# Fitting a minibinder to the ribonuclease P protein

The surface we will look at is a stretch of beta sheet, flanked by helices and loops, on the ribonuclease P protein component from Mycoplasmatota. A 74-residue minibinder was modelled against it. Every structure and outcome here was computed, and none was measured.

Target sequence: MKKKFRLTERKVFASITKSKKKVFSQKYLIHFQENSLPHIRIAIITNKVNFKSAVVRNKIKRQVRTFFDCIQNKNHSLDLLLIINTAFLTGQYDANKKDFLNLINKVINFNKFKKGN

Starting binder: QNSSFTYMFVSSEELKEMTRRLIEELIREGGKEGLRTAKKVARKLEEAGDDYVKIWPAHVEAFLVLQKVRAENQ

This is the structural model for those sequences.
């Protein structure tokens, strides 16, 4: 995952969590909002309360970055705050990937439909 | 079998209500494990208030335990 796709601005974290734009599964919660860039940015949150091992947190982030690289079209003006639930740990790689891409597609399709109005 | 769900644009109050429905089903169908989970999740909802990041894991816990006990009852 290229550095340009990383969401690191703290001001954005505060505004995006106040947004009503949310989607979730049992593994992921996505807060999302529009940005002014020609591409997606994503922050991947592995809470220390839920994931006490730094090795585990880093493995989760690395896996999710691999899933992000599988997004077919990243040219959407969207900021994503992705929170990982502990249900991720009991999932197999392919199931976690499919769930991630399904959620991302729902967010992208919502944004296209809203803009097309 | 693994079962999953996806929800979009659910408010914190809607998610709490959905979770309360799962608590009722856990009490009705879940035996000892269902009752224990229902009590735990109900306490988590009370403590969460409107904090979506706390409500969501409680909902997932109730959902997963209910699925487990339903599978065991077949």
């Amino acid at each position: 995952m290229k550095k340009k796709f990383r969401l690191t601005e703290r001001k954005v974290f505060a505004s995006i969590t106040k947004s009503k734009k949310k989607v979730f599964s049992q593994k992921y919660l996505i807060h999302f909002q529009e940005n002014s860039l020609p591409h997606i940015r994503i922050a991947i949150i592995t809470n220390k309360v839920n994931f006490k091992s730094a090795v585990v947190r880093n493995k989760i982030k690395r896996q999710v970055r691999t899933f992000f690289d599988c997004i077919q079209n990243k040219n959407h003006s969207l900021d994503l705050l992705l929170i990982i639930n502990t249900a991720f740990l009991t999932g197999q790689y392919d199931a976690n990937k499919k769930d991630f891409l399904n959620l991302i597609n729902k967010v992208i399709n919502f944004n296209k439909f809203k803009k097309g109005n | 079998q693994n079962s999953s769900f996806t929800y979009m644009f659910v408010s914190s109050e809607e998610l709490k209500e959905m979770t309360r429905r799962l608590i009722e089903e856990l009490i009705r169908e879940g035996g000892k494990e269902g009752l224990r989970t229902a009590k735990k999740v109900a306490r988590k909802l009370e403590e969460a208030g409107d904090d979506y990041v706390k409500i969501w894991p409680a909902h997932v816990e109730a959902f997963l335990v209910l699925q487990k006990v339903r599978a065991e009852n077949q």

The binder's N-terminal loop ran alongside a target strand, binder Y7 and F9 pairing their backbones with target F24 and K22. Its third helix laid Y52, V53 and W56 across the sheet. In each round, a script made substitutions in the best design so far, which I will call the reference.

## The sheet around target F24

Round 1 tried Y7A/V60L, and compared with the starting design, the binder showed a large predicted loss of affinity. Binder Y7 had rested on target F24, and V60, in the third helix, on target Q26. The variant could not be placed reliably. Losing the tyrosine ring was a plausible cause, but neither substitution was tested alone.

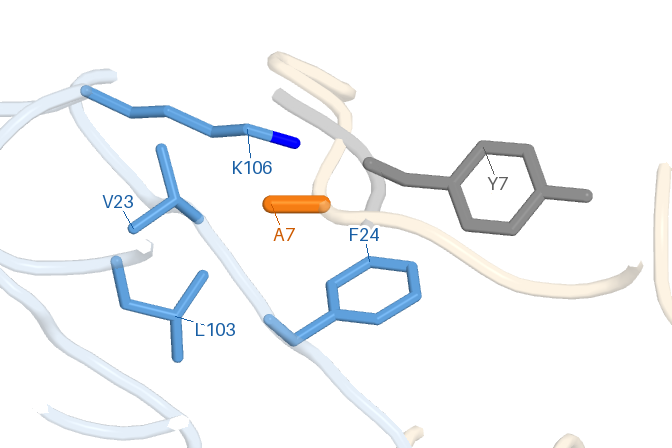
Binder Y7A near target V23 and F24, with the old side chain gray, the new one orange and target residues blue. Dashes in these pictures mark polar contacts in a single prediction; the text follows the consensus of the predictions, so the two can differ.

In round 2, Y52F was predicted to be strongly affinity-enhancing, and it became the reference. Either ring lay against target K22, F24 and L29, so the contacts did not explain the gain. Perhaps, in this design, the hydroxyl was costly to bury.

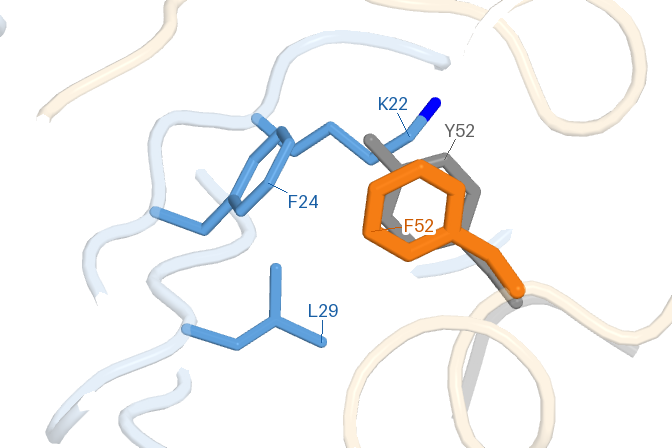
Binder Y52F beside target K22, F24 and L29.

Round 3, S3N/L15D/F52Y, greatly destabilized the modelled complex. Binder S3 had made a backbone hydrogen bond to target Q26, while L15, in the first helix, and F52 both met target F24. No dependable arrangement emerged afterwards. A charge beside that ring probably hurt, though the round also undid Y52F.

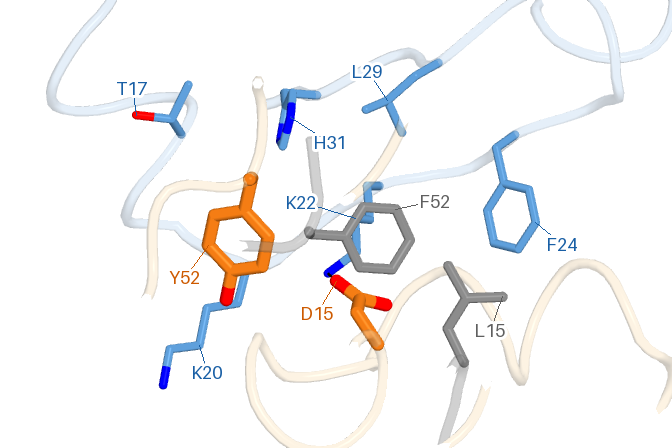
Binder F52Y and L15D near target K22, F24 and L29.

## The binder's loop and the rim of the site

Round 4 brought S3T/F5V/F9L, with a steep drop in expected affinity relative to the reference. Binder T3 only grazed target Q26. V5 kept a backbone hydrogen bond to that glutamine but lost the ring's spread across target F24, S25 and Q26. Binder L9 held target K22 and F110 while releasing K21 and F32. The loop's thinner coverage may have accounted for the loss.

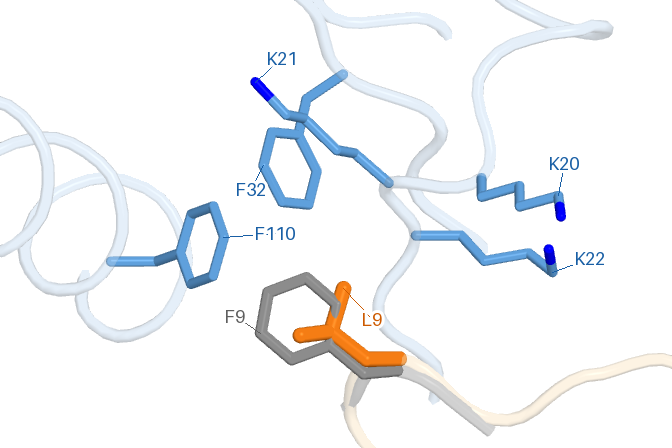
Binder F9L among target K21, K22, F32 and F110.

Round 5 tested F9Y alone, and the prediction was affinity-reducing. Binder Y9 still touched target F110, but lost K21, F32 and the backbone pairing with K22. Accommodating the hydroxyl may have shifted the loop.

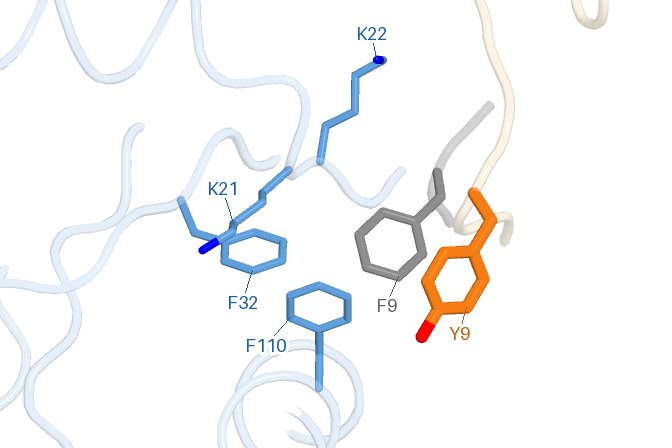
Binder F9Y with target K21, K22, F32 and F110.

In round 6, T6V/P57E stabilized the predicted complex, and both were carried forward. Binder V6 gave up threonine's hydrogen bond to target N102 but stayed against L103 and K106, whose hydrocarbon portions suit valine. In the third helix, P57 had only brushed target N85; E57 hydrogen-bonded to target N50, and binder V60 settled against N85. Removing proline may also have eased the helix, but the credit could not be divided.

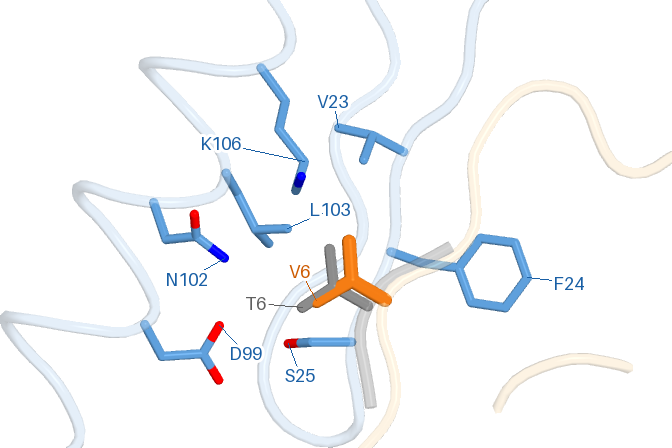
Binder T6V near target N102, L103 and K106.

Against this new reference, round 7's F5L/V53Y showed a large loss of computed affinity. Binder Y53 kept the contact with target I83 and added a hydrogen bond to N50. L5, however, found no lasting partner where F5 had covered target F24, S25 and Q26. Either a loosened loop or crowding by the tyrosine could have been responsible.

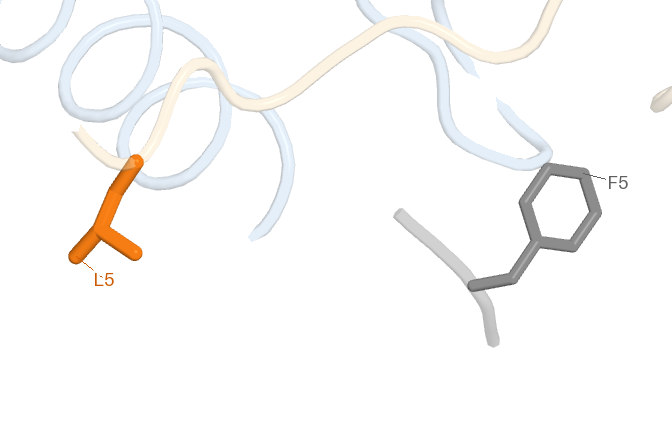
Binder F5L, with the old binder laid onto the new pose and no target residue near enough to draw.

Round 8, V6Y/M8I/F9N, came out as severely affinity-reducing in the prediction. These loop residues had covered a largely nonpolar patch, with binder M8 against target V23, F32 and F110. The variant had no trustworthy placement, so I can only suggest that added bulk, branching and polarity together spoiled the fit.

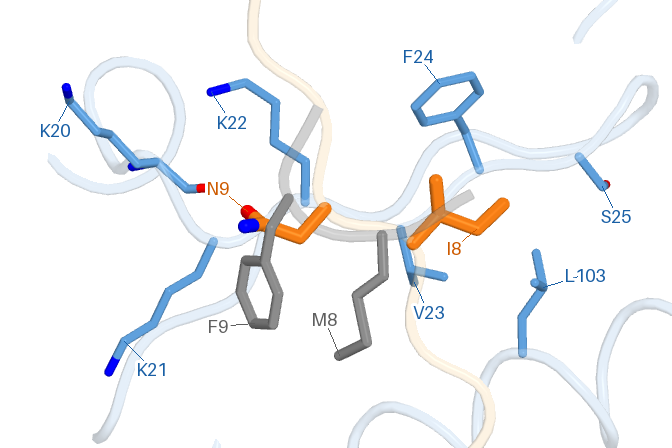
Binder F9N and M8I, laid onto the earlier design's pose, near target K21, K22 and V23.

Round 9 returned to F9Y, which again destabilized the modelled complex. As before, the tyrosine retained only target F110. Binder M8 also left target F32, and binder F5 lost its hydrogen bond to target Q26, suggesting a disturbance along the loop.

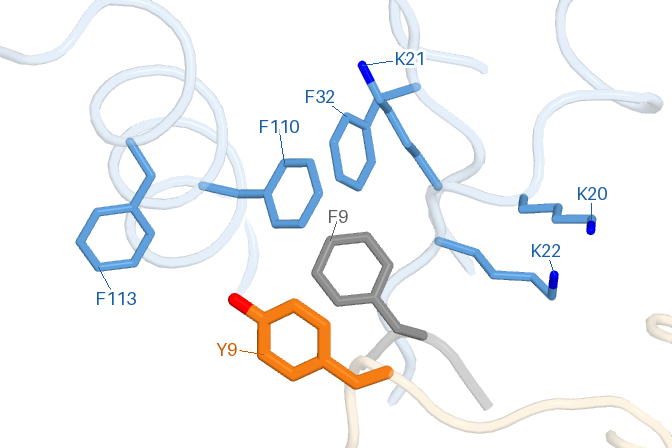
Binder F9Y near target K22, F32, F110 and F113.

## Where loop and helix share the sheet

In round 10, the binder carrying V10A/F52T fell far below the reference in predicted affinity. Loop residue V10 and helix residue F52 had both leaned on target F24, and neither replacement did. T52 also lost target L29, keeping only K22, and contacts slipped elsewhere. The smaller side chains probably left this hydrophobic face poorly covered.

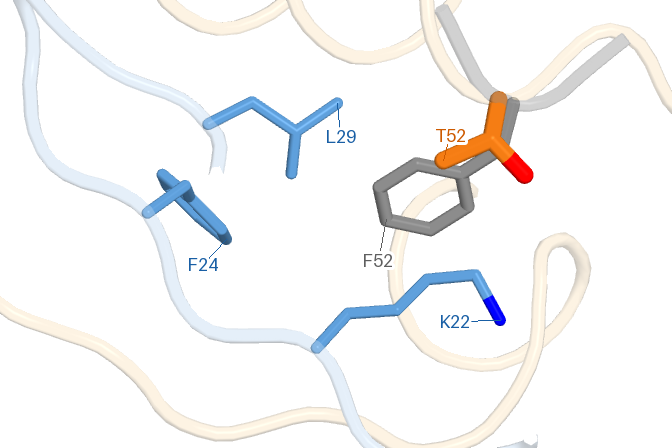
Binder F52T facing target K22, F24 and L29.

The computed verdict on round 11, M8Y/V10S/F52Y, was strongly affinity-reducing. Binder Y8 gained a hydrogen bond to the backbone of target K106, but both it and binder F9 lost target F32. Binder S10 touched target K20 instead of F24, while Y52 kept its predecessor's partners. The new polar bond apparently could not repay the lost nonpolar contact.

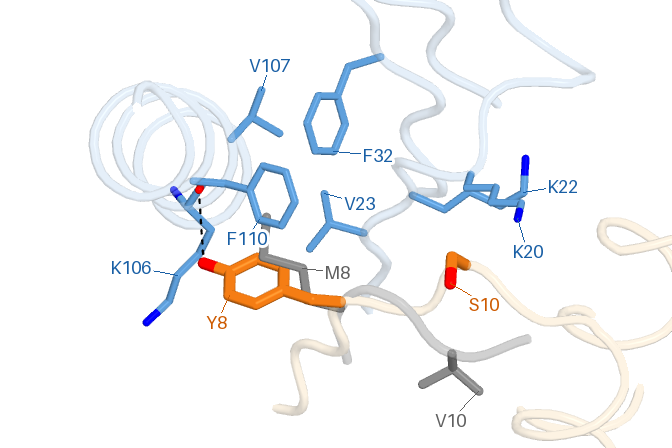
Binder M8Y and V10S near target K20, V23, F32, K106 and F110.

Round 12, F5W/V6T/F9R, left the predicted stability of the complex about unchanged, so the reference stayed. Binder W5 covered the same residues as F5, without the hydrogen bond, and T6 regained its bond to target N102. Binder R9, like tyrosine earlier, kept only target F110. Either the other substitutions compensated, or those missing contacts were not the whole reason tyrosine fared poorly.

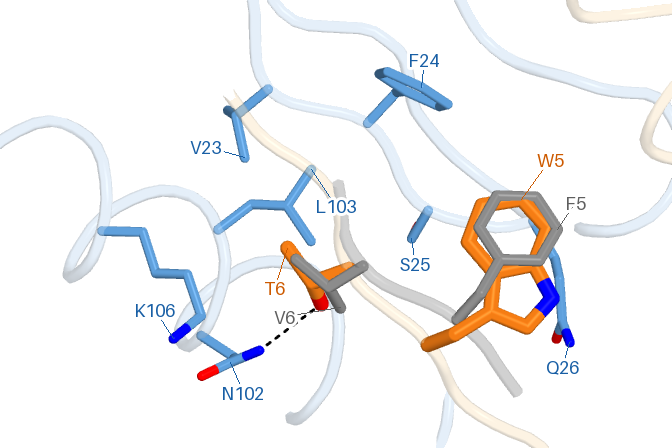
Binder V6T and F5W with target F24, Q26, N102 and L103.

Round 13 combined F9L/F52Y/H59F, showed a gain in predicted affinity, and became the reference. In the third helix, H59 had lacked a stable target contact, whereas F59 reached target F24. Binder L9 kept target F110 and the K22 pairing while giving up K21 and F32; Y52 held the same partners, and binder V53 added target L29. It is tempting to credit the new ring at 59, since the other two substitutions had appeared in losing rounds, but no variant isolated it.

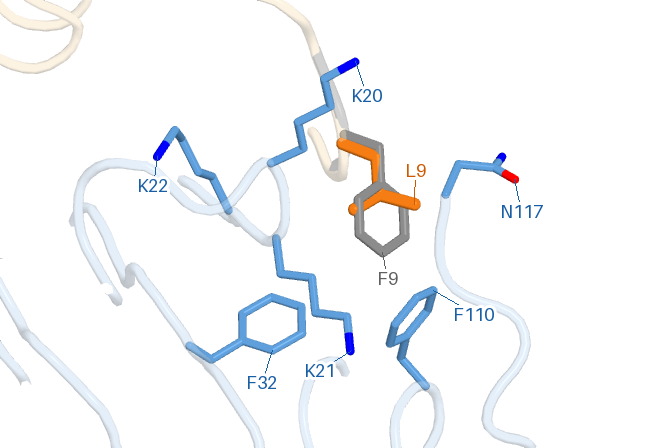
Binder F9L beside target K21, K22, F32 and F110.

## The third helix and its neighbours

In round 14, F5M/E57Y was modelled as roughly affinity-neutral and was not kept. Flexible M5 covered target F24, S25 and Q26 as the ring had, adding a backbone hydrogen bond to Q26. Binder Y57 preserved the bond to target N50 and reached N85, while binder V53 lost target L29. These small trades may have cancelled.

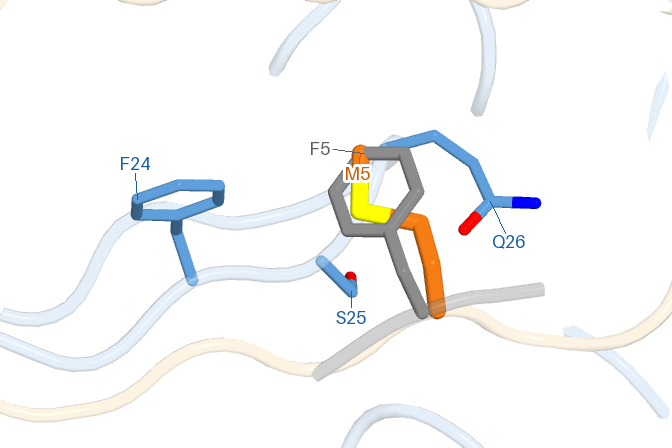
Binder F5M along target F24, S25 and Q26.

Round 15, Y52L alone, sharply destabilized the computed complex. Like threonine before it, leucine kept target K22 but lost F24 and L29. Binder M8 and V53 lost target F32 and L29 respectively, although binder S4 gained a hydrogen bond to target Q26. I infer that hydrophobicity was insufficient here, and that the position needed a ring's reach and flat face.

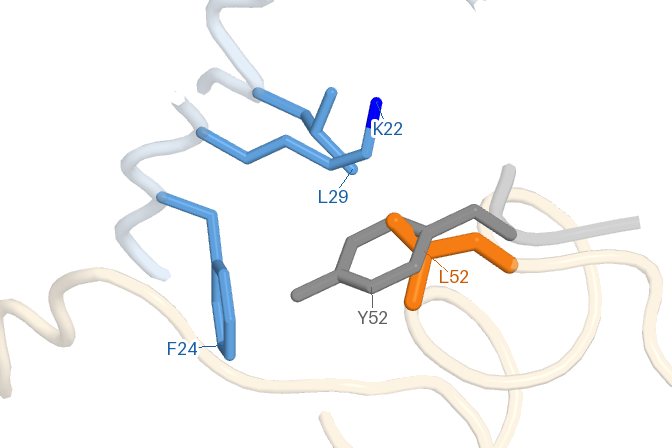
Binder Y52L opposite target K22, F24 and L29.

In round 16, E57H showed essentially no change in expected affinity, and the reference stood. Binder H57 kept the hydrogen bond to target N50 and added one to N85; binder W56 gained target I84, while V53 lost target L29. Glutamate, tyrosine and histidine all reached N50, which may explain their similar showing.

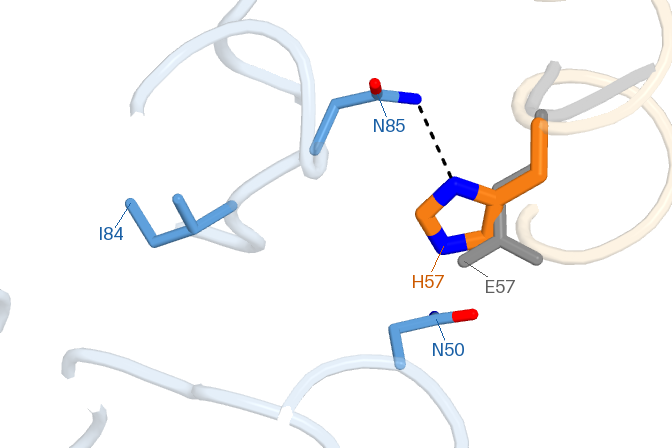
Binder E57H near target N50, I84 and N85.

## The whole interface

The best design came from round 13 and was predicted to bind far better than the start. It carried T6V/F9L/P57E/H59F, with position 52 back at tyrosine.

Final binder: QNSSFVYMLVSSEELKEMTRRLIEELIREGGKEGLRTAKKVARKLEEAGDDYVKIWEAFVEAFLVLQKVRAENQ

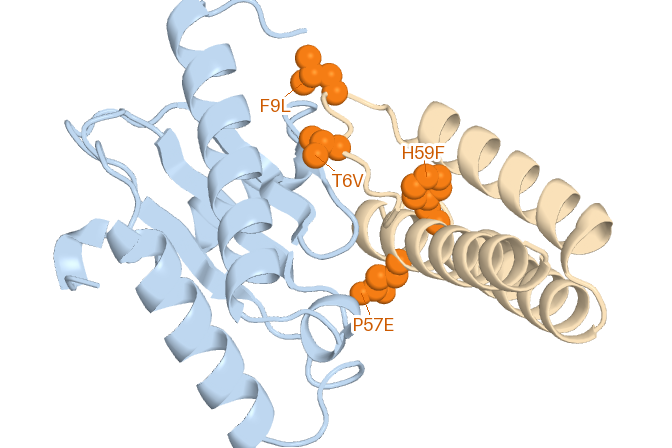
The final complex, with the target pale blue, the binder pale orange and side chains that differ from the start as orange spheres.

So what did this target want? The predictions favored surrounding target F24 with large nonpolar or aromatic side chains, here binder F5, Y7, L15, Y52, W56 and F59. The clearest case was for a ring at 52: phenylalanine won the only isolated comparison with tyrosine, but was never tried alongside F59. Binder W56 spanned much of the sheet, though its importance went untested.

Along the loop, they favored backbone pairing with target K22 and F24, valine at 6, methionine at 8, and phenylalanine or leucine at 9 against target F110. Binder position 5 tolerated tryptophan or methionine in combinations, and 57 suited a side chain able to hydrogen-bond to target N50.

The predictions argued most directly against leucine at binder position 52 and tyrosine at 9. With less certainty, because those substitutions came in groups, they also discouraged valine or leucine at 5, replacing M8, and putting small or charged residues where the binder covered target F24.